# A helical minibinder against an antitoxin domain protein

Target sequence: MLSANVAIGIRQVTRNFLYSPAELTDRLDLHFNEATVLKLNKLKTRALLSSIVDDLRVIVGDRSVVNWIRASNPSFEGRSAIEVMLGDAHGVERVQRYVKAVAINPW

Starting binder sequence: SEAERIGAMLDARLEEEMERLYEEAEKELENALDDPEKMRRFKERMKAARERVIDEVDAEVDQ

Predicted complex (target, then binder):
């Protein structure tokens, strides 16, 4: 049987927080068609978007998450993060990697 | 709704698979508690395992 400290450590390592599809829709202000294109019913999409939301909350603050994902971004050749996620193959993965890199090196 | 029901099913499947991984990993984690390098590699392995489980569970729903 796992001790309480071991169970806590494993959960921290695996990031047990997955936002529900409804929570992601709300936190990212997604339209129905956007949620459909992203395949919001898939665990992979939910895991990637949950990582993006959590890291952005730290980087720019809760109130700025929606504005950030929809603003034109030089790192995406002038497109917004949401445009990359909707338009590119593996676009959600690309955005997740970018946001994670910023969160790890917040300088 | 159907999306909410599917989401709950996926959550349950993921939690079930992750519980199995936690049980299998218990000894490895115990051996890593005193060794920062072992702990780092354990964390990397568990993250990779979770990603693989997510892919497997999603594939079940696609069928």
């Amino acid at each position: 049987m796992l001790s309480a400290n071991v169970a806590i450590g494993i959960r921290q390592v695996t990031r047990n927080f997955l936002y529900s599809p409804a929570e992601l829709t709300d936190r990212l202000d997604l339209h129905f068609n956007e949620a459909t294109v992203l395949k919001l019913n898939k665990l992979k999409t939910r895991a990637l978007l949950s990582s993006i939301v959590d890291d952005l909350r730290v980087i720019v603050g809760d109130r700025s998450v929606v504005n950030w994902i929809r603003a034109s971004n030089p790192s995406f050749e002038g497109r917004s993060a949401i445009e990359v996620m909707l338009g590119d193959a593996h676009g959600v993965e690309r955005v997740q990697r970018y946001v994670k890199a910023v969160a790890i090196n917040p300088w | 709704s159907e999306a909410e029901r599917i989401g709950a099913m996926l959550d349950a499947r993921l939690e079930e698979e992750m519980e199995r991984l936690y049980e299998e990993a218990e000894k490895e984690l115990e051996n890593a508690l005193d060794d920062p390098e072992k702990m780092r590699r354990f964390k990397e392995r568990m993250k990779a395992a979770r990603e693989r489980v997510i892919d497997e569970v999603d594939a079940e729903v696609d069928q």

The target is an antitoxin Xre/MbcA/ParS-like toxin-binding domain-containing protein from Croceicoccus pelagius. The 63-residue binder lays two helices across a site with two main parts: a largely nonpolar stretch from target Leu2 to Leu18, and a patch where target Leu43 sits among Lys42, Lys44 and Arg46. Every structure and binding outcome here comes from computation, not from experiment.

Each trial makes substitutions in the running best, which at first is the starting binder.

## Along helix 2

Trial 1. Binder Lys47 only grazes target Val13. What does K47R do?

Result: The substitution is computed to be neutral, and the running best stands. Arg47 keeps the positive charge but holds no steady target contact, so probably little is at stake in this exchange.

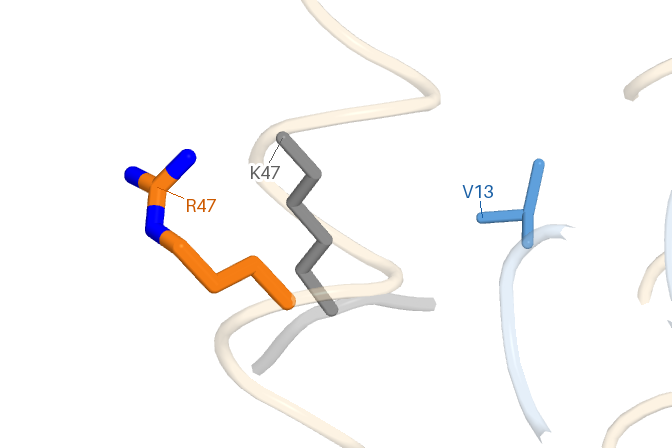
K47R near target Val13, with the old side chain gray, the new one orange and target residues blue, as in all close-ups. In every panel, a dashed line is a polar contact in that particular model; the text follows the consensus of the predictions, so the two can differ.

Trial 2. Binder Met46 lightly touches target Thr14. How does M46H fare?

Result: It is computed to be unfavorable, with no reliable placement of the binder. So light a contact hardly explains this, though a rigid, polar ring may fit less well than flexible methionine.

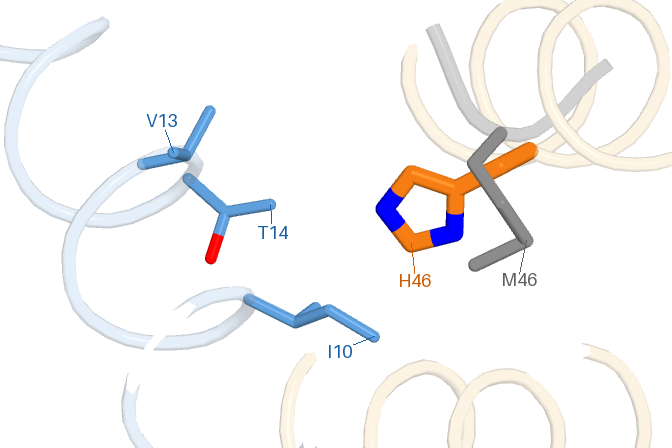
M46H with target Ile10, Val13 and Thr14.

Trial 3. Binder Asp62 forms a salt bridge with target Lys42. What follows from D62N?

Result: The change is computed to be strongly unfavorable, and the binding arrangement becomes uncertain. Asparagine has nearly aspartate's shape but no charge, which suggests that the charge pairing matters.

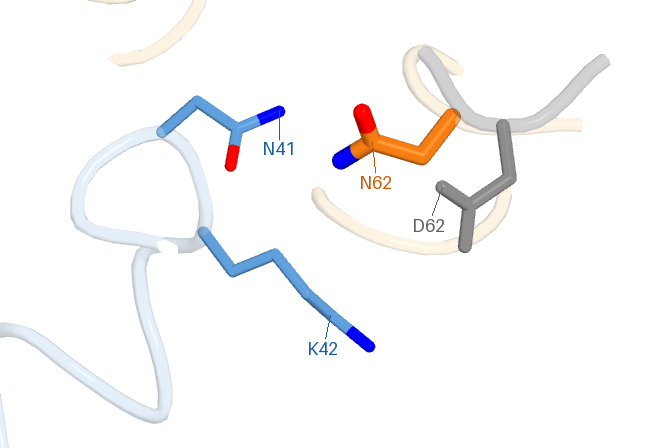
D62N with target Asn41 and Lys42.

Trial 4. Binder Lys43 rests on target Val13, and binder Asp62 pairs with target Lys42. Binder Asp58 lies against target Lys42 and Leu43 and hydrogen-bonds to the backbone of target Leu43 and Lys44. What do K43D, D58E and D62E do together?

Result: The set is computed to be strongly unfavorable and yields no dependable complex. Glutamate keeps aspartate's charge but may overreach, while the charge reversal at binder position 43 could also be responsible.

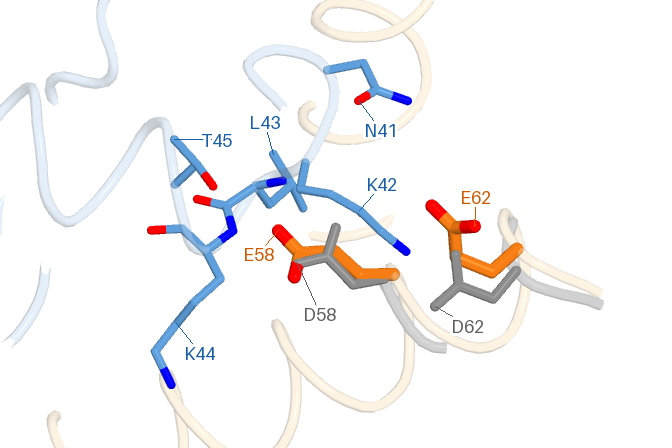
D58E and D62E, overlaid on the running best's pose, with target Asn41 through Thr45.

Trial 5. Binder Asp58 hydrogen-bonds to the backbone of target Leu43 and Lys44. What about D58M alone?

Result: This single substitution is computed to be strongly unfavorable, leaving the binder's position unresolved. Methionine lacks the carboxylate that probably anchors this end of the helix to the target backbone.

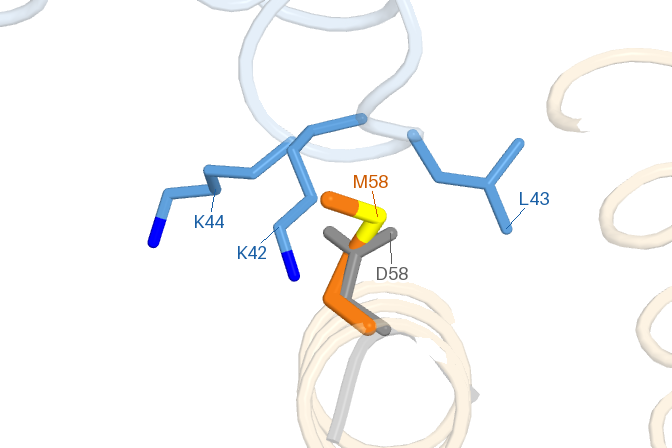
D58M, overlaid on the running best's pose, with target Lys42, Leu43 and Lys44.

Trial 6. Binder Phe42 contacts target Ile10, while binder Ile54 and Asp58 both meet target Leu43 and Lys44. How do F42W, I54T and D58S fare?

Result: Together they are computed to be strongly unfavorable, and no trustworthy pose emerges. Serine drops the carboxylate, threonine offers less nonpolar surface and tryptophan needs more room; any of these could contribute.

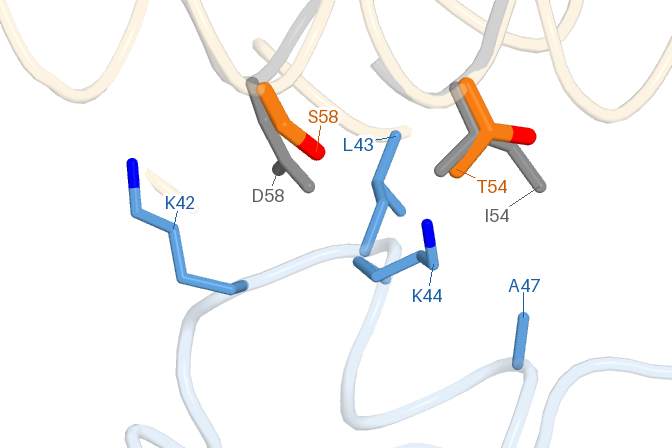
D58S and I54T, overlaid on the running best's pose, with target Lys42, Leu43, Lys44 and Ala47.

Trial 7. Binder Glu26 touches target Leu2. Binder Arg50 lies on target Thr14 and hydrogen-bonds to the backbone of target Arg15, and binder Asp58 holds the backbone of target Leu43 and Lys44. What comes of E26D, R50T and D58E?

Result: The combination is computed to be strongly unfavorable, with the docking left in doubt. Asp58 is again replaced, a plausible cause, but its share cannot be separated from the others.

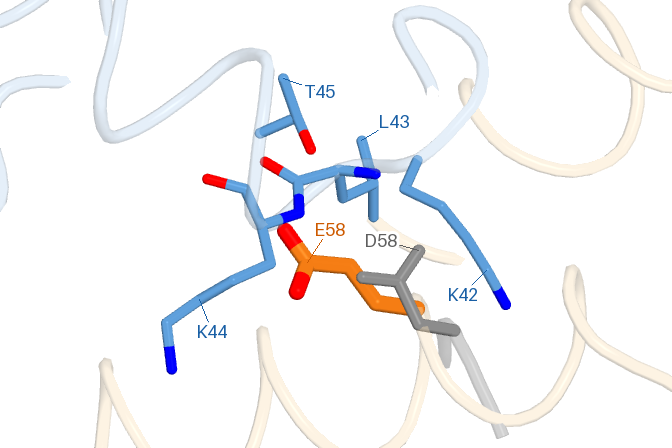
D58E, overlaid on the running best's pose, with target Lys42 through Thr45.

## Along helix 1

Trial 8. Binder Asp11 makes a salt bridge with target Arg46. What does D11Y do?

Result: It is computed to be unfavorable, and the model cannot seat the binder reliably. The likely reason is that neutral tyrosine cannot supply the opposite charge that arginine attracts.

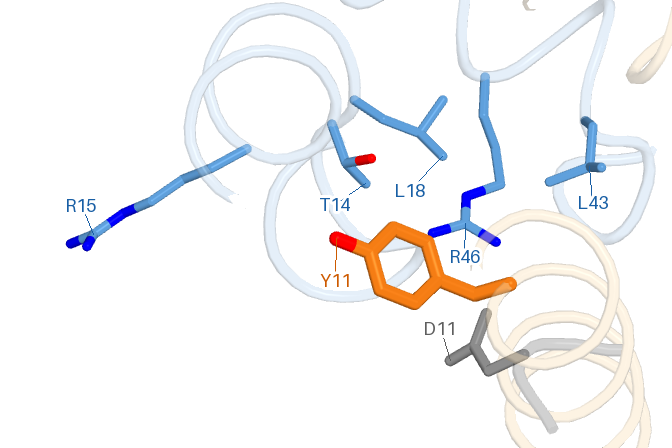
D11Y with target Thr14, Arg15, Leu18, Leu43 and Arg46.

Trial 9. Binder Leu29 sits against target Val6 and Ile10. How does L29H compare?

Result: Histidine here is computed to be unfavorable and gives no convincing pose. Its small, polar ring is probably a poor partner for two hydrocarbon side chains.

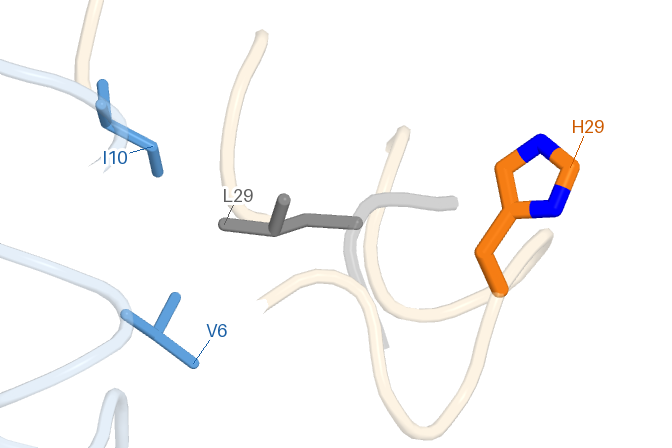
L29H, overlaid on the running best's pose, with target Val6 and Ile10.

Trial 10. Binder Leu14 contacts target Leu43. What is the effect of L14V?

Result: The swap is computed to be unfavorable, and the placement becomes unreliable. Valine is also nonpolar, but it is shorter and less suited to helices, so reach or helix stability may suffer.

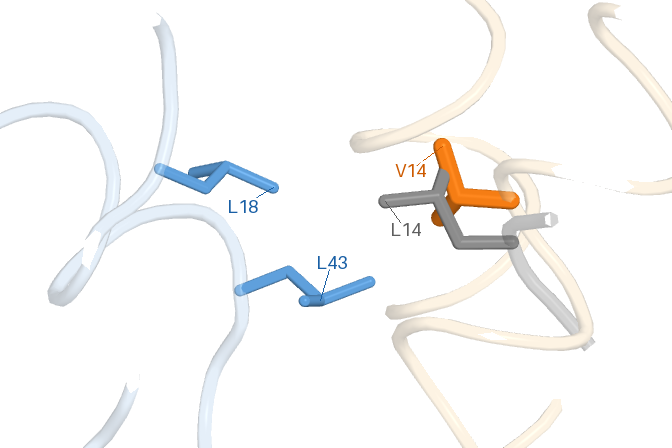
L14V with target Leu18 and Leu43.

Trial 11. Binder Glu26 touches target Leu2, binder Leu29 meets target Val6 and Ile10, and binder Lys47 brushes target Val13. What do E26V, L29V and K47R do?

Result: The set is computed to be neutral and is not carried forward. Each new residue keeps its predecessor's partners, but the binder shifts. Binder Ala3, Ile6 and Leu10 reach target Asn41, while binder Tyr22 loses its hydrogen bond to target Thr14 and binder Ile54 leaves target Lys44. Gains and losses may cancel.

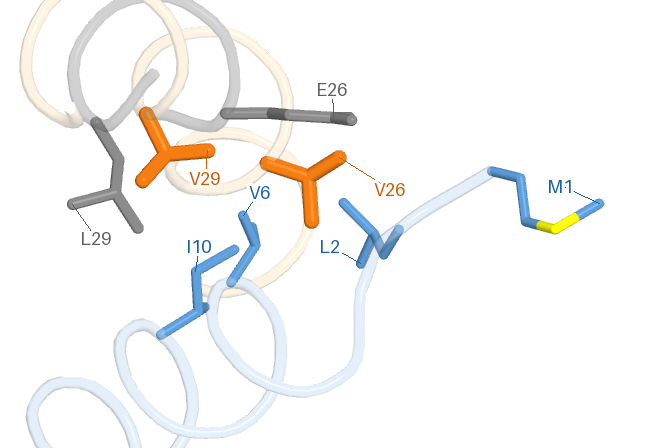
L29V and E26V with target Met1, Leu2, Val6 and Ile10.

Trial 12. Binder Tyr22 lies on target Ile10 and hydrogen-bonds to target Thr14 and Asn16. Binder Glu26 touches target Leu2, and binder Asp62 pairs with target Lys42. How do Y22W, E26R and D62N fare?

Result: This variant is computed to be strongly unfavorable, without a dependable binding mode. D62N is similarly costly alone, so little can be concluded about the other two.

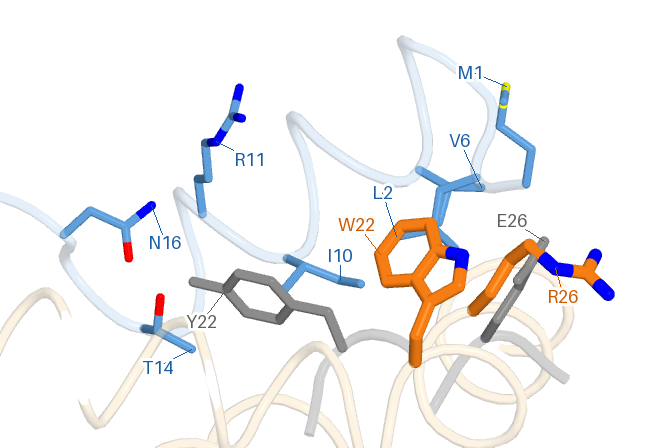
Y22W and E26R, overlaid on the running best's pose, with nearby target residues including Leu2, Ile10, Thr14 and Asn16.

Trial 13. Binder Met9 and loop residue Asp34 have no steady target partners, while binder Glu26 touches target Leu2. What follows from M9E, E26D and D34E?

Result: The outcome is computed to be neutral, so the running best stays. Binder Glu9 and Glu34 also lack steady partners, but binder Asp26 forms a salt bridge with target Arg11, and helix 1 again reaches target Asn41. Binder Phe42 and Lys43 lose target Ile10 and Val13, perhaps offsetting those gains.

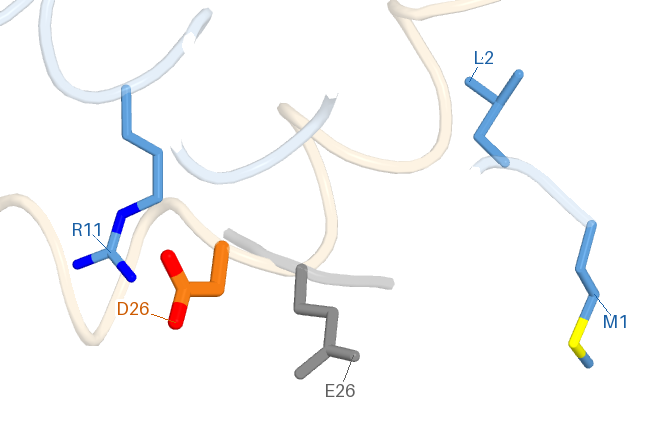
E26D with target Met1, Leu2 and Arg11.

## Facing the target's nonpolar surfaces

Trial 14. Binder Leu10 contacts target Leu43, binder Leu29 covers target Val6 and Ile10, and binder Lys43 rests on target Val13. What do L10T, L29A and K43L do?

Result: Jointly they are computed to be strongly unfavorable, and the complex is poorly defined. Shrinking two leucines may strip away nonpolar packing, although no substitution is tested separately.

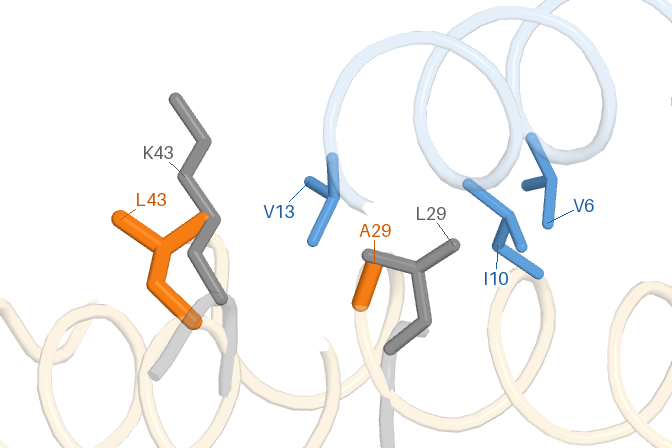
L29A and K43L, overlaid on the running best's pose, with target Val6, Ile10 and Val13.

Trial 15. Binder Met18 has no steady target contact, binder Tyr22 meets target Ile10, Thr14 and Asn16, and binder Val57 touches target Leu43. What about M18L, Y22W and V57Y?

Result: The trio is computed to be strongly unfavorable, with no reliable pose. The larger rings may crowd the interface, and tryptophan lacks tyrosine's hydroxyl, but the cause is not isolated.

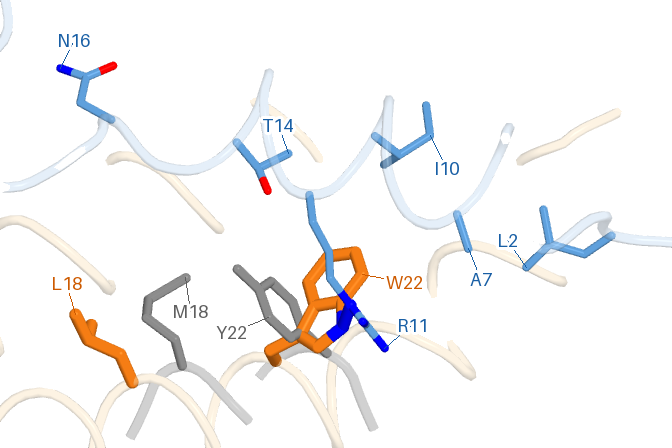
Y22W and M18L with target Leu2, Ala7, Ile10, Arg11, Thr14 and Asn16.

Trial 16. Binder Arg50 lies on target Thr14 and hydrogen-bonds to the backbone of target Arg15. How does R50M fare?

Result: R50M is computed to be favorable and joins the running best. The binder shifts, and its Met50 packs against target Phe17 and Leu18. Binder Ala3, Ile6 and Leu10 gain target Asn41, while binder Phe42 leaves target Ile10. Asn41 contacts also appear in neutral trials, so the likelier reason is a long, uncharged side chain meeting a nonpolar patch.

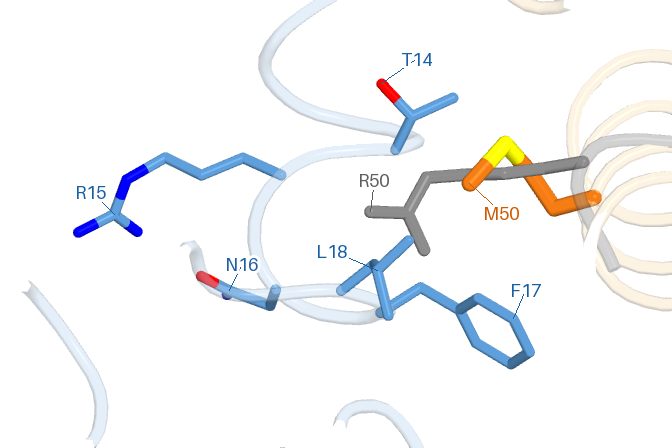
R50M with target Thr14 through Leu18.

Trial 17. Binder Glu4 has no steady target partner, binder Glu26 touches target Leu2, and binder Leu29 meets target Val6 and Ile10. What do E4L, E26G and L29Y do?

Result: The set is computed to be strongly favorable, and all three enter the running best. Binder Tyr29 spreads across target Val6, Gly9, Ile10 and Val13. Binder Gly26 grazes target Leu2, Val6 and Ile10, and binder Leu4 grazes target Val37.

Elsewhere, binder Tyr22 gains target Arg11, binder Phe42 regains target Ile10, binder Met46 moves from target Val13 to Thr14, and binder Met50 loses target Leu18. Tyrosine's ring, larger and less polar than histidine's, may cover this surface well, with glycine making room. The credit still belongs to the set.

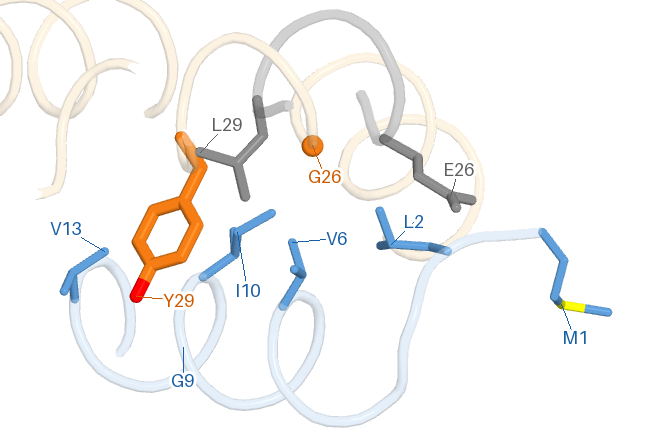
L29Y and E26G with target Met1, Leu2, Val6, Gly9, Ile10 and Val13.

## Helix 1 beside target Asn41 to Arg46

Trial 18. Binder Leu10 now lies against target Asn41 and Leu43. What does L10R do?

Result: It is computed to be unfavorable. Binder Arg10 touches target Asn41, Lys42 and Leu43 and hydrogen-bonds to the Asn41 backbone, while binder Ile6 loses target Asn41. The added bond may not repay placing a positive charge in an already positive patch.

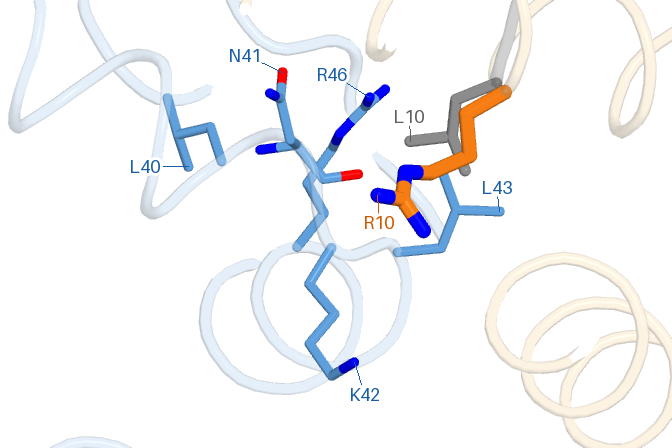
L10R with target Leu40 through Leu43 and Arg46.

Trial 19. Binder Asp11 still forms its salt bridge with target Arg46. What is the effect of D11Q?

Result: The substitution is computed to be strongly unfavorable. Binder Gln11 keeps a hydrogen bond to target Arg46, but binder Ala3, Ile6 and Leu10 lose target Asn41, and binder Lys47 comes near the like-charged target Lys100. As with D11Y, the missing negative charge is the probable cause.

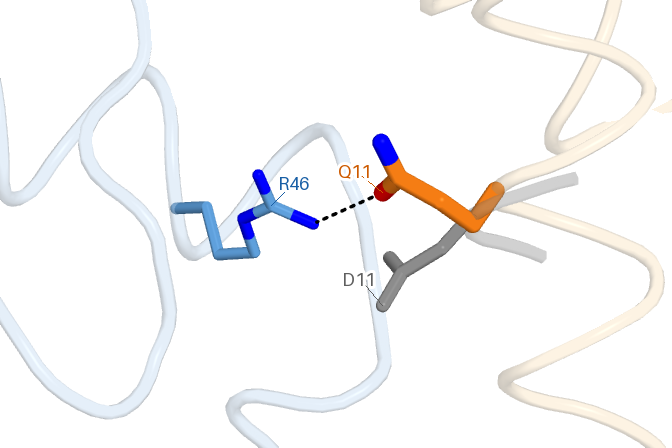
D11Q with target Arg46.

## The interface as a whole

The overall best comes from trial 17 and carries E4L, E26G, L29Y and R50M. It is computed to be strongly favorable relative to the start, and its interface is predicted with confidence.

Final binder sequence: SEALRIGAMLDARLEEEMERLYEEAGKEYENALDDPEKMRRFKERMKAAMERVIDEVDAEVDQ

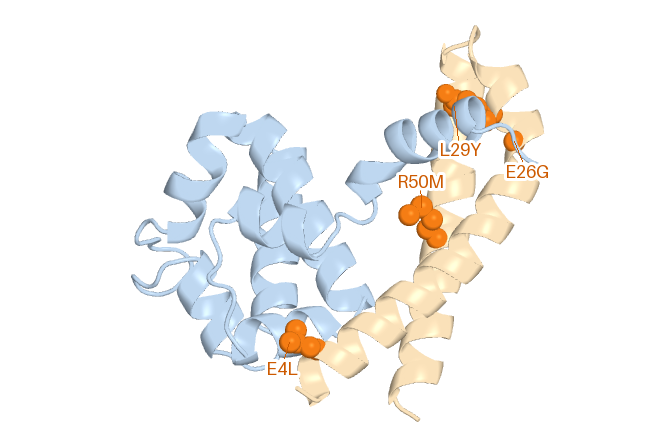
The final complex, with the target pale blue, the binder pale orange and side chains that differ from the start as orange spheres.

At the target's positive patch, the predictions favor aspartates: binder Asp11 for target Arg46, binder Asp62 for target Lys42, and binder Asp58 for the backbone of target Leu43 and Lys44. Between these, target Leu43 is covered by nonpolar binder Leu10, Leu14, Ile54 and Val57.

Along the nonpolar stretch, the predictions favor uncharged packing: binder Met50 on target Phe17, and binder Tyr29, introduced with Gly26 and Leu4, across target Val6 to Val13. Binder Tyr22, Phe42 and Met46 complete the cover of target Ile10 and Thr14.

The predictions argue against neutralizing any of the three aspartates, shortening binder Leu14, placing arginine at binder position 10, or using histidine at binder position 29 or 46. They favor keeping the charged anchors while fitting nonpolar side chains to the target's nonpolar surface.